The target is a DUF7344 domain-containing protein from Natrialbaceae.

Target sequence (unprefixed residues): MSNVPSESSKNGSDTVDTALEALSHVHRFQLLQSLCEEDPQEAVIASVTDSVERGRDVKSVQIELYHLHLPKLEEAGFIEWEREHDQVSKGPNFDTIEKLLERLSEGRNRELLFN

Starting antibody Fv (heavy chain H: and light chain L:, each numbered sequentially): VH: EVQLVESGGGLVQPGGSLRLSCEASEINFEYYWYNWVRQAPGKGLEWVSIIDVDGDTNYADSVKGRFTISRDNSKNTMYLQMNSLRAEDTAVYYCARKNPSVGRLFWGQGTLVTVSS VL: QSVLTQPPSVSAAPGQKVTISCSGSSSSVGAYGVSWYQQLPGTAPKLLIYDNNKRPSGIPDRFSGSKSGTSATLGITGLQTGDEADYYCGTDDLSRSTSVFGGGTKLTVL

Structure prediction before any mutation:
Amino acid sequence: MSNVPSESSKNGSDTVDTALEALSHVHRFQLLQSLCEEDPQEAVIASVTDSVERGRDVKSVQIELYHLHLPKLEEAGFIEWEREHDQVSKGPNFDTIEKLLERLSEGRNRELLFN
Amino acid sequence: EVQLVESGGGLVQPGGSLRLSCEASEINFEYYWYNWVRQAPGKGLEWVSIIDVDGDTNYADSVKGRFTISRDNSKNTMYLQMNSLRAEDTAVYYCARKNPSVGRLFWGQGTLVTVSS
Amino acid sequence: QSVLTQPPSVSAAPGQKVTISCSGSSSSVGAYGVSWYQQLPGTAPKLLIYDNNKRPSGIPDRFSGSKSGTSATLGITGLQTGDEADYYCGTDDLSRSTSVFGGGTKLTVL
Repeated sequence: MSNVPSESSKNGSDTVDTALEALSHVHRFQLLQSLCEEDPQEAVIASVTDSVERGRDVKSVQIELYHLHLPKLEEAGFIEWEREHDQVSKGPNFDTIEKLLERLSEGRNRELLFN
Repeated sequence: EVQLVESGGGLVQPGGSLRLSCEASEINFEYYWYNWVRQAPGKGLEWVSIIDVDGDTNYADSVKGRFTISRDNSKNTMYLQMNSLRAEDTAVYYCARKNPSVGRLFWGQGTLVTVSS
Repeated sequence: QSVLTQPPSVSAAPGQKVTISCSGSSSSVGAYGVSWYQQLPGTAPKLLIYDNNKRPSGIPDRFSGSKSGTSATLGITGLQTGDEADYYCGTDDLSRSTSVFGGGTKLTVL
């Protein structure tokens, strides 16, 4: 208890590891990146960024988003999901996501993360 | 808040046809799933048809081959074409939006279809 | 013939508690969140409970929901005469991209 591990937890399996894992899936990455540009937004929008002309891809993305990704991001505090109006906004831990996204955008690392 | 408005109901003879419309007041209409649900007088709710975000459709066995659901995303409108109508098709027809979140529907006010001689 | 099974009617006195059951299958109630709808005479169905136990804004906490296995339950406490209505459970069906409903339960407040 002598070392309160609030802001100094960078090396552990704490907020940074959780944020990296959140960013490790393309649909979570795309949602989190879009929240940097527009906050709040309707969750249904996140399902359409790259899939509209591929038919069934939108339905599959919607199912994964609503049943897996949104709950995961909400539990980690990276988003707040208001279900009645289906709105997603930045959560209390979103700053770590922003910092990681800035580091990734300084290079070509997005393709390396997902391929 | 979404509003769904059904229209096109009326009185029709057996064997006739009718087209129902459901106009939605929402942004992002094209990304939601839409249903028709009907209720015969004094009876419970019966699911009739669904059209999903990809345009894929499904139908209750009681209406397959006679009813066709469609959507026009540019007009925020869903349709139900009803052919070869029978007396047992008499019902209030509700348009219902399916929220991609599980188990939640938003309902319209309904439009009455009466199939009678 | 409804896909989900509900009792056709229940009754209780004002102030009492009532429960309404909804039985389905592993591919419906067992796989997806259950919603409950109230239908007052002459009106469209109104959402009371979604995702098994969640209430939309404006629904008082005397309405509650739960699910165990392939069965779901709506609970109503502090019954009021205005609660007299038909109640439907609904959910999705894993195999069909569709909604399925119970046959409805008529609640009478004596």

All structures and effects on binding described here are computed predictions, not laboratory measurements.

## Step 1: H:P100L + L:T98R

Against the starting design, H:P100L + L:T98R is predicted to be helpful. In CDR-H3, H:L100 rests against the target's helical Q62 and Y66, as the proline did. Next to it, H:S101 gains W81 and R83, and H:V102 also reaches R83, while H:R104 leaves E84. Position L:98, in CDR-L3, has no lasting contact with either side chain. Leucine may let the heavy-chain loop settle better, but this step cannot separate the substitutions. The pair is carried forward as the reference, the best design so far.

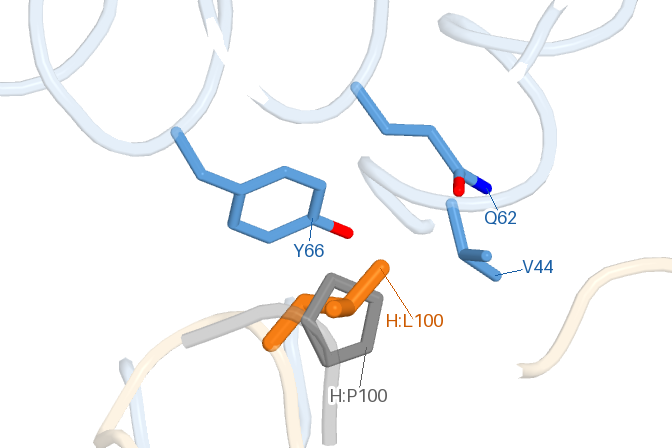
H:P100L near V44, Q62 and Y66, with the old side chain gray, the new one orange and target residues blue. Here and below, any dashes link polar atoms that lie close in one sampled model; the description keeps to bonds found in a majority of the models.

## Step 2: H:L100S + L:Y32T

The combination H:L100S + L:Y32T is expected to hurt greatly. In the reference, H:L100 covers Q62 and Y66, and L:Y32 in CDR-L1 lies against H67. The variant cannot be placed reliably on the target, so its contacts are unknown. Trading large side chains for small polar ones plausibly removes too much packing from this helix, though either change could be responsible. Neither is kept.

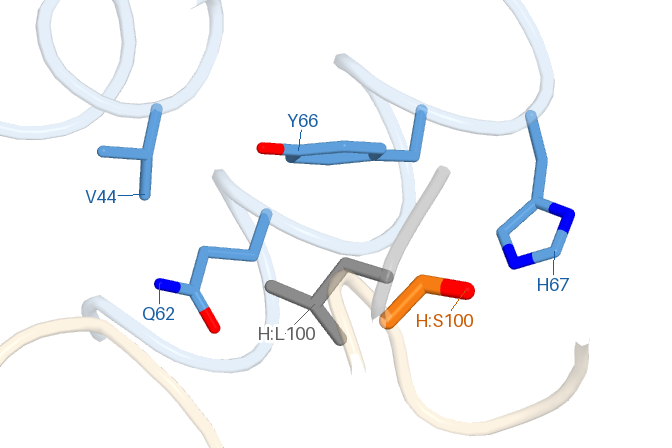
H:L100S near V44, Q62, Y66 and H67.

## Step 3: H:W33Y

H:W33Y, in CDR-H1, is predicted to be harmful. Tryptophan lies against K59 and I63 and hydrogen-bonds to Q62, whereas tyrosine only grazes K59 and Q62. H:D54 also loses its packing against V58, and H:L100 slips off Q62. New hydrogen bonds, from H:Y32 to E42 and from H:N99 to the backbone of R83 and E84, do not compensate. With these neighbours, the smaller ring seems unable to span the same surface. The reference stands.

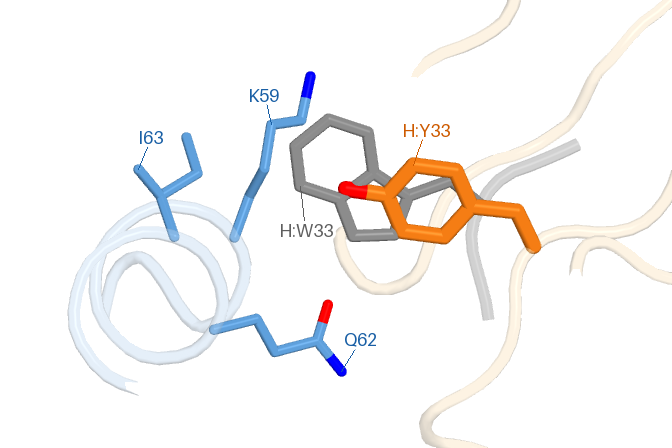
H:W33Y beside K59, Q62 and I63.

## Step 4: H:D54F

On its own, H:D54F is predicted to be very harmful. This CDR-H2 aspartate sits close to the like-charged D57, but it also rests against D57 and V58 and hydrogen-bonds to the backbone of V58 and K59. Phenylalanine would remove the repulsion, yet its ring cannot make those bonds. No dependable binding arrangement emerges for the variant, which suggests that this reference relies on the polar anchor or has no room for the ring. Aspartate stays.

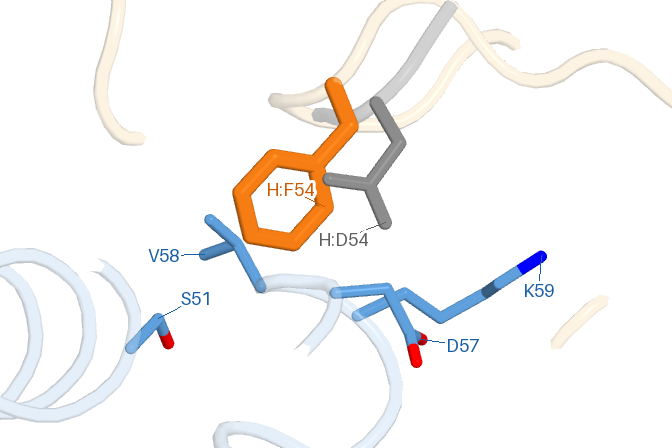
H:D54F laid onto the earlier design's pose, near S51, D57, V58 and K59.

## Step 5: H:L100P

Restoring proline with H:L100P is expected to hurt. It retains Y66 but not Q62, while H:S101 and H:V102 lose R83 and H:D54 loses its packing against V58. Because L:R98 remains, this comparison isolates the value of leucine. Its longer reach and less constrained backbone may help seat the whole loop, and it is retained.

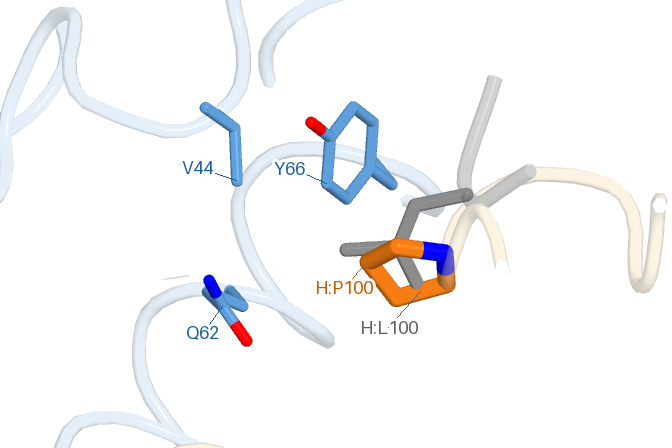
H:L100P near V44, Q62 and Y66.

## Step 6: H:K98M

H:K98M, at the base of CDR-H3, is predicted to be helpful. Neither lysine nor methionine holds a contact with the target, so the effect is probably indirect; an uncharged side chain may support the loop better. H:L105 now meets E84, and K59 changes partners. It gains hydrogen bonds to L:S97 and the backbone of L:S95, while losing its packing with H:D52 and H:V53 and its salt bridge with H:D56. This variant becomes the reference.

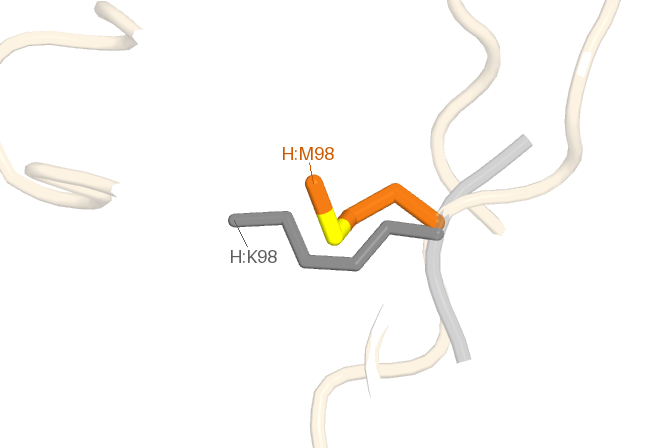
H:K98M, with no target residue close enough to be drawn.

## Step 7: H:W33Y

With H:M98 in place, H:W33Y is expected to hurt severely. Once more, the packing against K59 and I63 and the hydrogen bond to Q62 give way to glancing contact with K59 and Q62. H:D54 loses its packing against V58 and L:Y50 leaves R83, although H:Y32 gains a hydrogen bond to D86. Tyrosine again seems a poor fit while CDR-H2 is unchanged, and tryptophan remains.

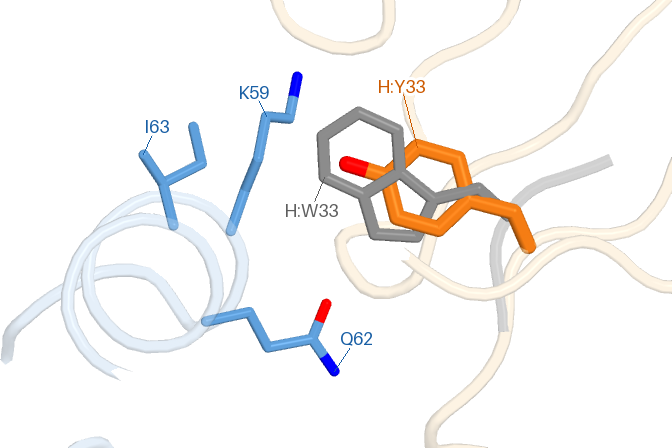
H:W33Y near K59, Q62 and I63.

## Step 8: H:L100P

In this reference, H:L100P is predicted to be harmful. Leucine now spans Q62, I63 and Y66. Proline rests only against Y66, and adds a backbone hydrogen bond to H67. H:D52 and H:V53 regain K59 and H:D54 meets D57, but H:S101 loses R83. Broad coverage of the helix appears to be worth more than these gains, so leucine stays.

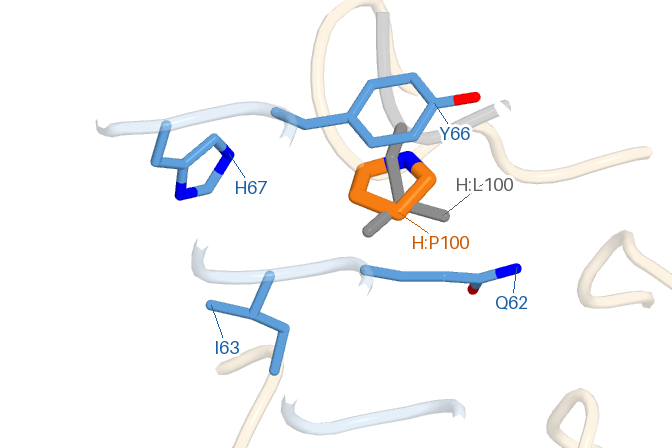
H:L100P beside Q62, I63, Y66 and H67.

## Step 9: H:L100M + H:L105R + L:S57Q + L:L94Q

Together, H:L100M + H:L105R + L:S57Q + L:L94Q are expected to hurt. Methionine keeps Q62 and Y66 but gives up I63. H:R105 loses leucine's contact with E84 and forms no salt bridge, despite its opposite charge. In CDR-L2, L:S57 hydrogen-bonds to E84 through backbone and side chain, whereas glutamine merely brushes it. In CDR-L3, L:Q94 trades packing against I63 for a hydrogen bond to H67.

K59 also shifts from the light-chain serines back toward CDR-H2, and H:S101 leaves Y66. A looser hold on I63 and E84 may explain the result, but no single substitution can be blamed. All are discarded.

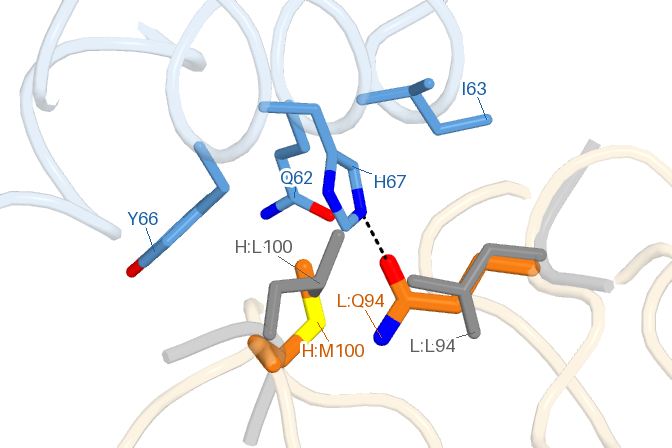
H:L100M and L:L94Q near Q62, I63, Y66 and H67.

## Step 10: H:R104T

The CDR-H3 substitution H:R104T is expected to help. Arginine has no persistent target contact in this reference, and threonine has none either. Elsewhere, H:Y32 gains a hydrogen bond to E42, and H:D52 and H:V53 return to K59. Meanwhile H:L100 loses Q62, H:L105 loses E84 and L:Y50 loses R83. These mixed changes do not explain the gain, though a short, neutral side chain may suit the loop better. The variant is the new reference.

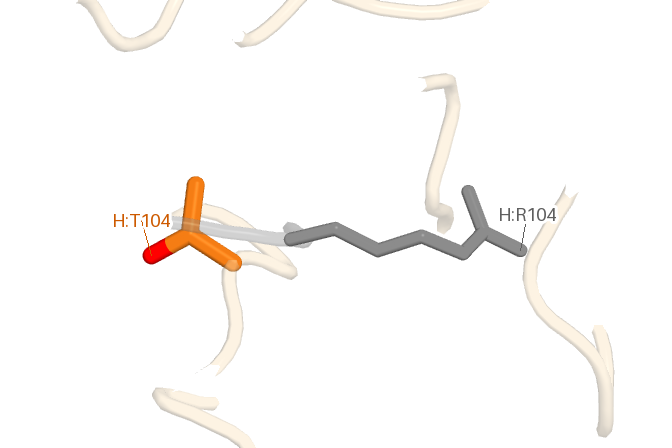
H:R104T, with no target residue near enough to be shown.

## Step 11: L:L94I

L:L94I is predicted to be harmless, with no clear benefit. Leucine touches H67 in this reference, while isoleucine lies against I63 and Y66. The isomers differ in where they branch, and here they seem to exchange one patch of the helix for another of similar value. Leucine is retained.

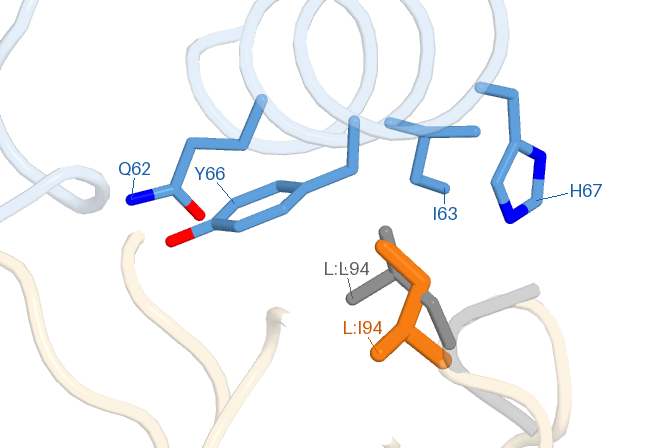
L:L94I near Q62, I63, Y66 and H67.

## Step 12: H:W33Y + H:D54F + H:S101A + H:V102T

As a group, H:W33Y + H:D54F + H:S101A + H:V102T are predicted to be helpful. H:F54 gives up aspartate's backbone bonds and escapes its repulsion with D57. Its ring instead lies on a hydrophobic patch formed by V48, V52 and V58, and H:V53 joins it at V48. H:Y33 lacks tryptophan's contacts with K59 and I63, but now both rests against Q62 and hydrogen-bonds to it.

H:A101 stays against W81, R83 and D86, without serine's hydrogen bonds to W81 and D86 or its contact with Y66. H:T102 meets R83 as valine did. H:L100 regains Q62 and L:A31 reaches H67, while H:N28 loses its bond to E42 and H:Y31 loses V44 and its backbone bond to Q62.

H:W33Y and H:D54F were each predicted to be harmful alone in earlier references, so context evidently matters. Perhaps the smaller ring at H:33 lets phenylalanine reach the valines, but the CDR-H3 changes may also contribute, and none can be credited separately. All four enter the reference.

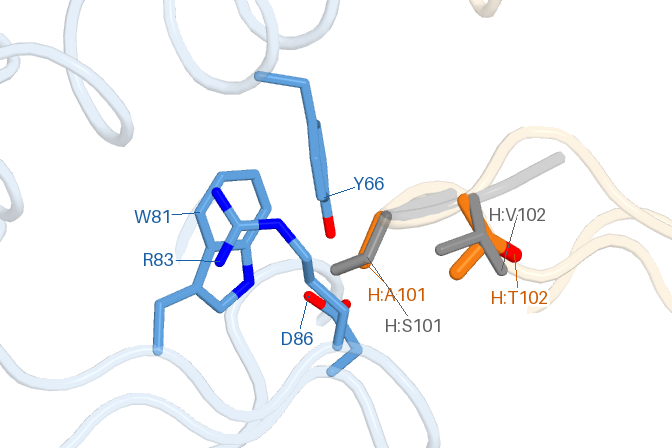
H:S101A and H:V102T near Y66, W81, R83 and D86.

## Step 13: L:L94I

In the new reference, L:L94I is expected to hurt. Leucine now bridges Q62 and I63, whereas isoleucine reaches only I63, and L:A31 loses H67. Unlike in step 11, no fresh contact offsets the loss, which probably explains the different outcome. The substitution is dropped.

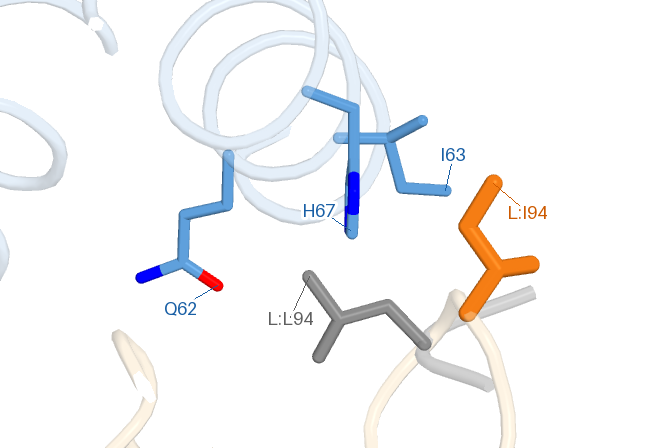
L:L94I beside Q62, I63 and H67.

## Step 14: H:D52H

H:D52H, in CDR-H2, is predicted to be harmless, leaving binding about the same. Aspartate only skims V58, and histidine only skims K59. L:D93 gains a hydrogen bond to H67, L:L94 gains Y66 and L:S95 gains I63, while L:A31 and L:Y32 lose H67. The position now seems peripheral, and the light-chain changes appear to cancel. The reference is unchanged.

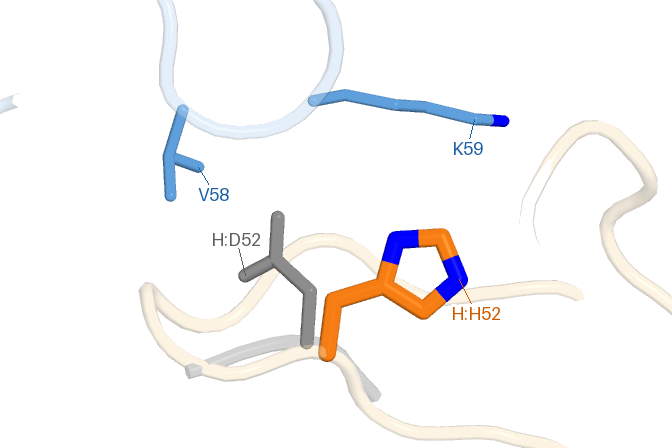
H:D52H near V58 and K59.

## Step 15: L:Y32R + L:L94I

The pair L:Y32R + L:L94I is predicted to be harmful. Tyrosine lies against H67, but arginine makes only marginal contact with it, perhaps because a flexible, charged chain matches a histidine ring less well. L:I94 moves to H67, abandoning leucine's contacts with Q62 and I63, and L:A31 loses H67. Since L:L94I alone is already expected to hurt, the share due to arginine is uncertain. Neither is adopted.

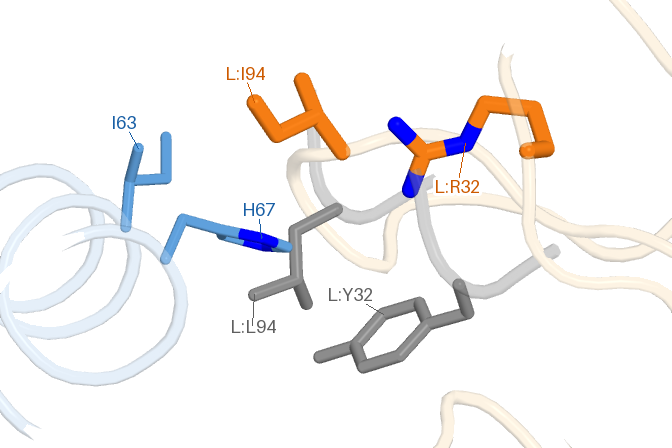
L:L94I and L:Y32R near I63 and H67, with the old binder laid onto the new pose.

## The resulting design

The best design is that of step 12, which carries H:W33Y + H:D54F + H:K98M + H:P100L + H:S101A + H:V102T + H:R104T + L:T98R. It is predicted to bind far better than the start, and its interface is modelled with confidence.

Final sequence: VH: EVQLVESGGGLVQPGGSLRLSCEASEINFEYYYYNWVRQAPGKGLEWVSIIDVFGDTNYADSVKGRFTISRDNSKNTMYLQMNSLRAEDTAVYYCARMNLATGTLFWGQGTLVTVSS VL: QSVLTQPPSVSAAPGQKVTISCSGSSSSVGAYGVSWYQQLPGTAPKLLIYDNNKRPSGIPDRFSGSKSGTSATLGITGLQTGDEADYYCGTDDLSRSRSVFGGGTKLTVL

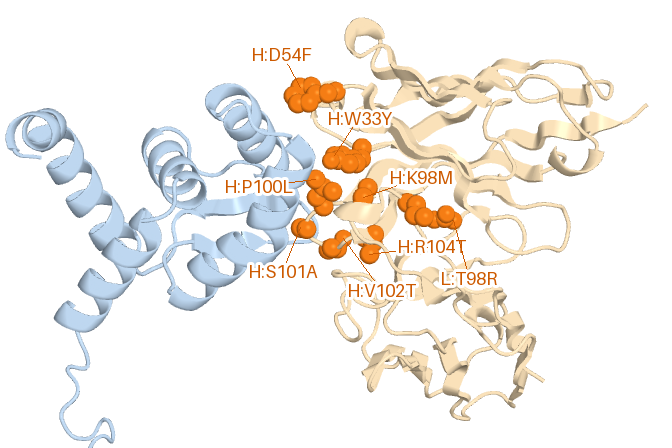
The whole final complex, with the target pale blue, the binder pale orange and side chains that differ from the start as orange spheres.

## What the predictions favor

The predictions favor broad packing along the helical surface from Q62 to H67. Leucine at H:100, against Q62 and Y66, has the clearest support. Leucine at L:94 covers Q62 and I63, and L:A31 and the ring of L:Y32 meet H67. Polar partners complete this face, with H:Y33 bonding to Q62 and L:S97 to K59.

On the neighbouring hydrophobic surface, the best design uses aromatic and aliphatic side chains: H:F54 and H:V53 on the valine patch, H:Y31 on I45 and V48, and H:Y32 on V44, with a hydrogen bond to E42. Around W81, R83 and D86 it uses the small H:A101 and H:T102. H:N99 bonds to the backbone of R83 and E84, and the short, polar L:S57 also holds E84. Away from direct contact, uncharged H:M98 and H:T104 are preferred to lysine and arginine.

The predictions argue against proline at H:100 and isoleucine at L:94, and more tentatively against small polar or charged replacements for H:L100 and L:Y32. They also disfavor H:Y33 or H:F54 introduced alone, since these are favored only within the combination that includes H:A101 and H:T102.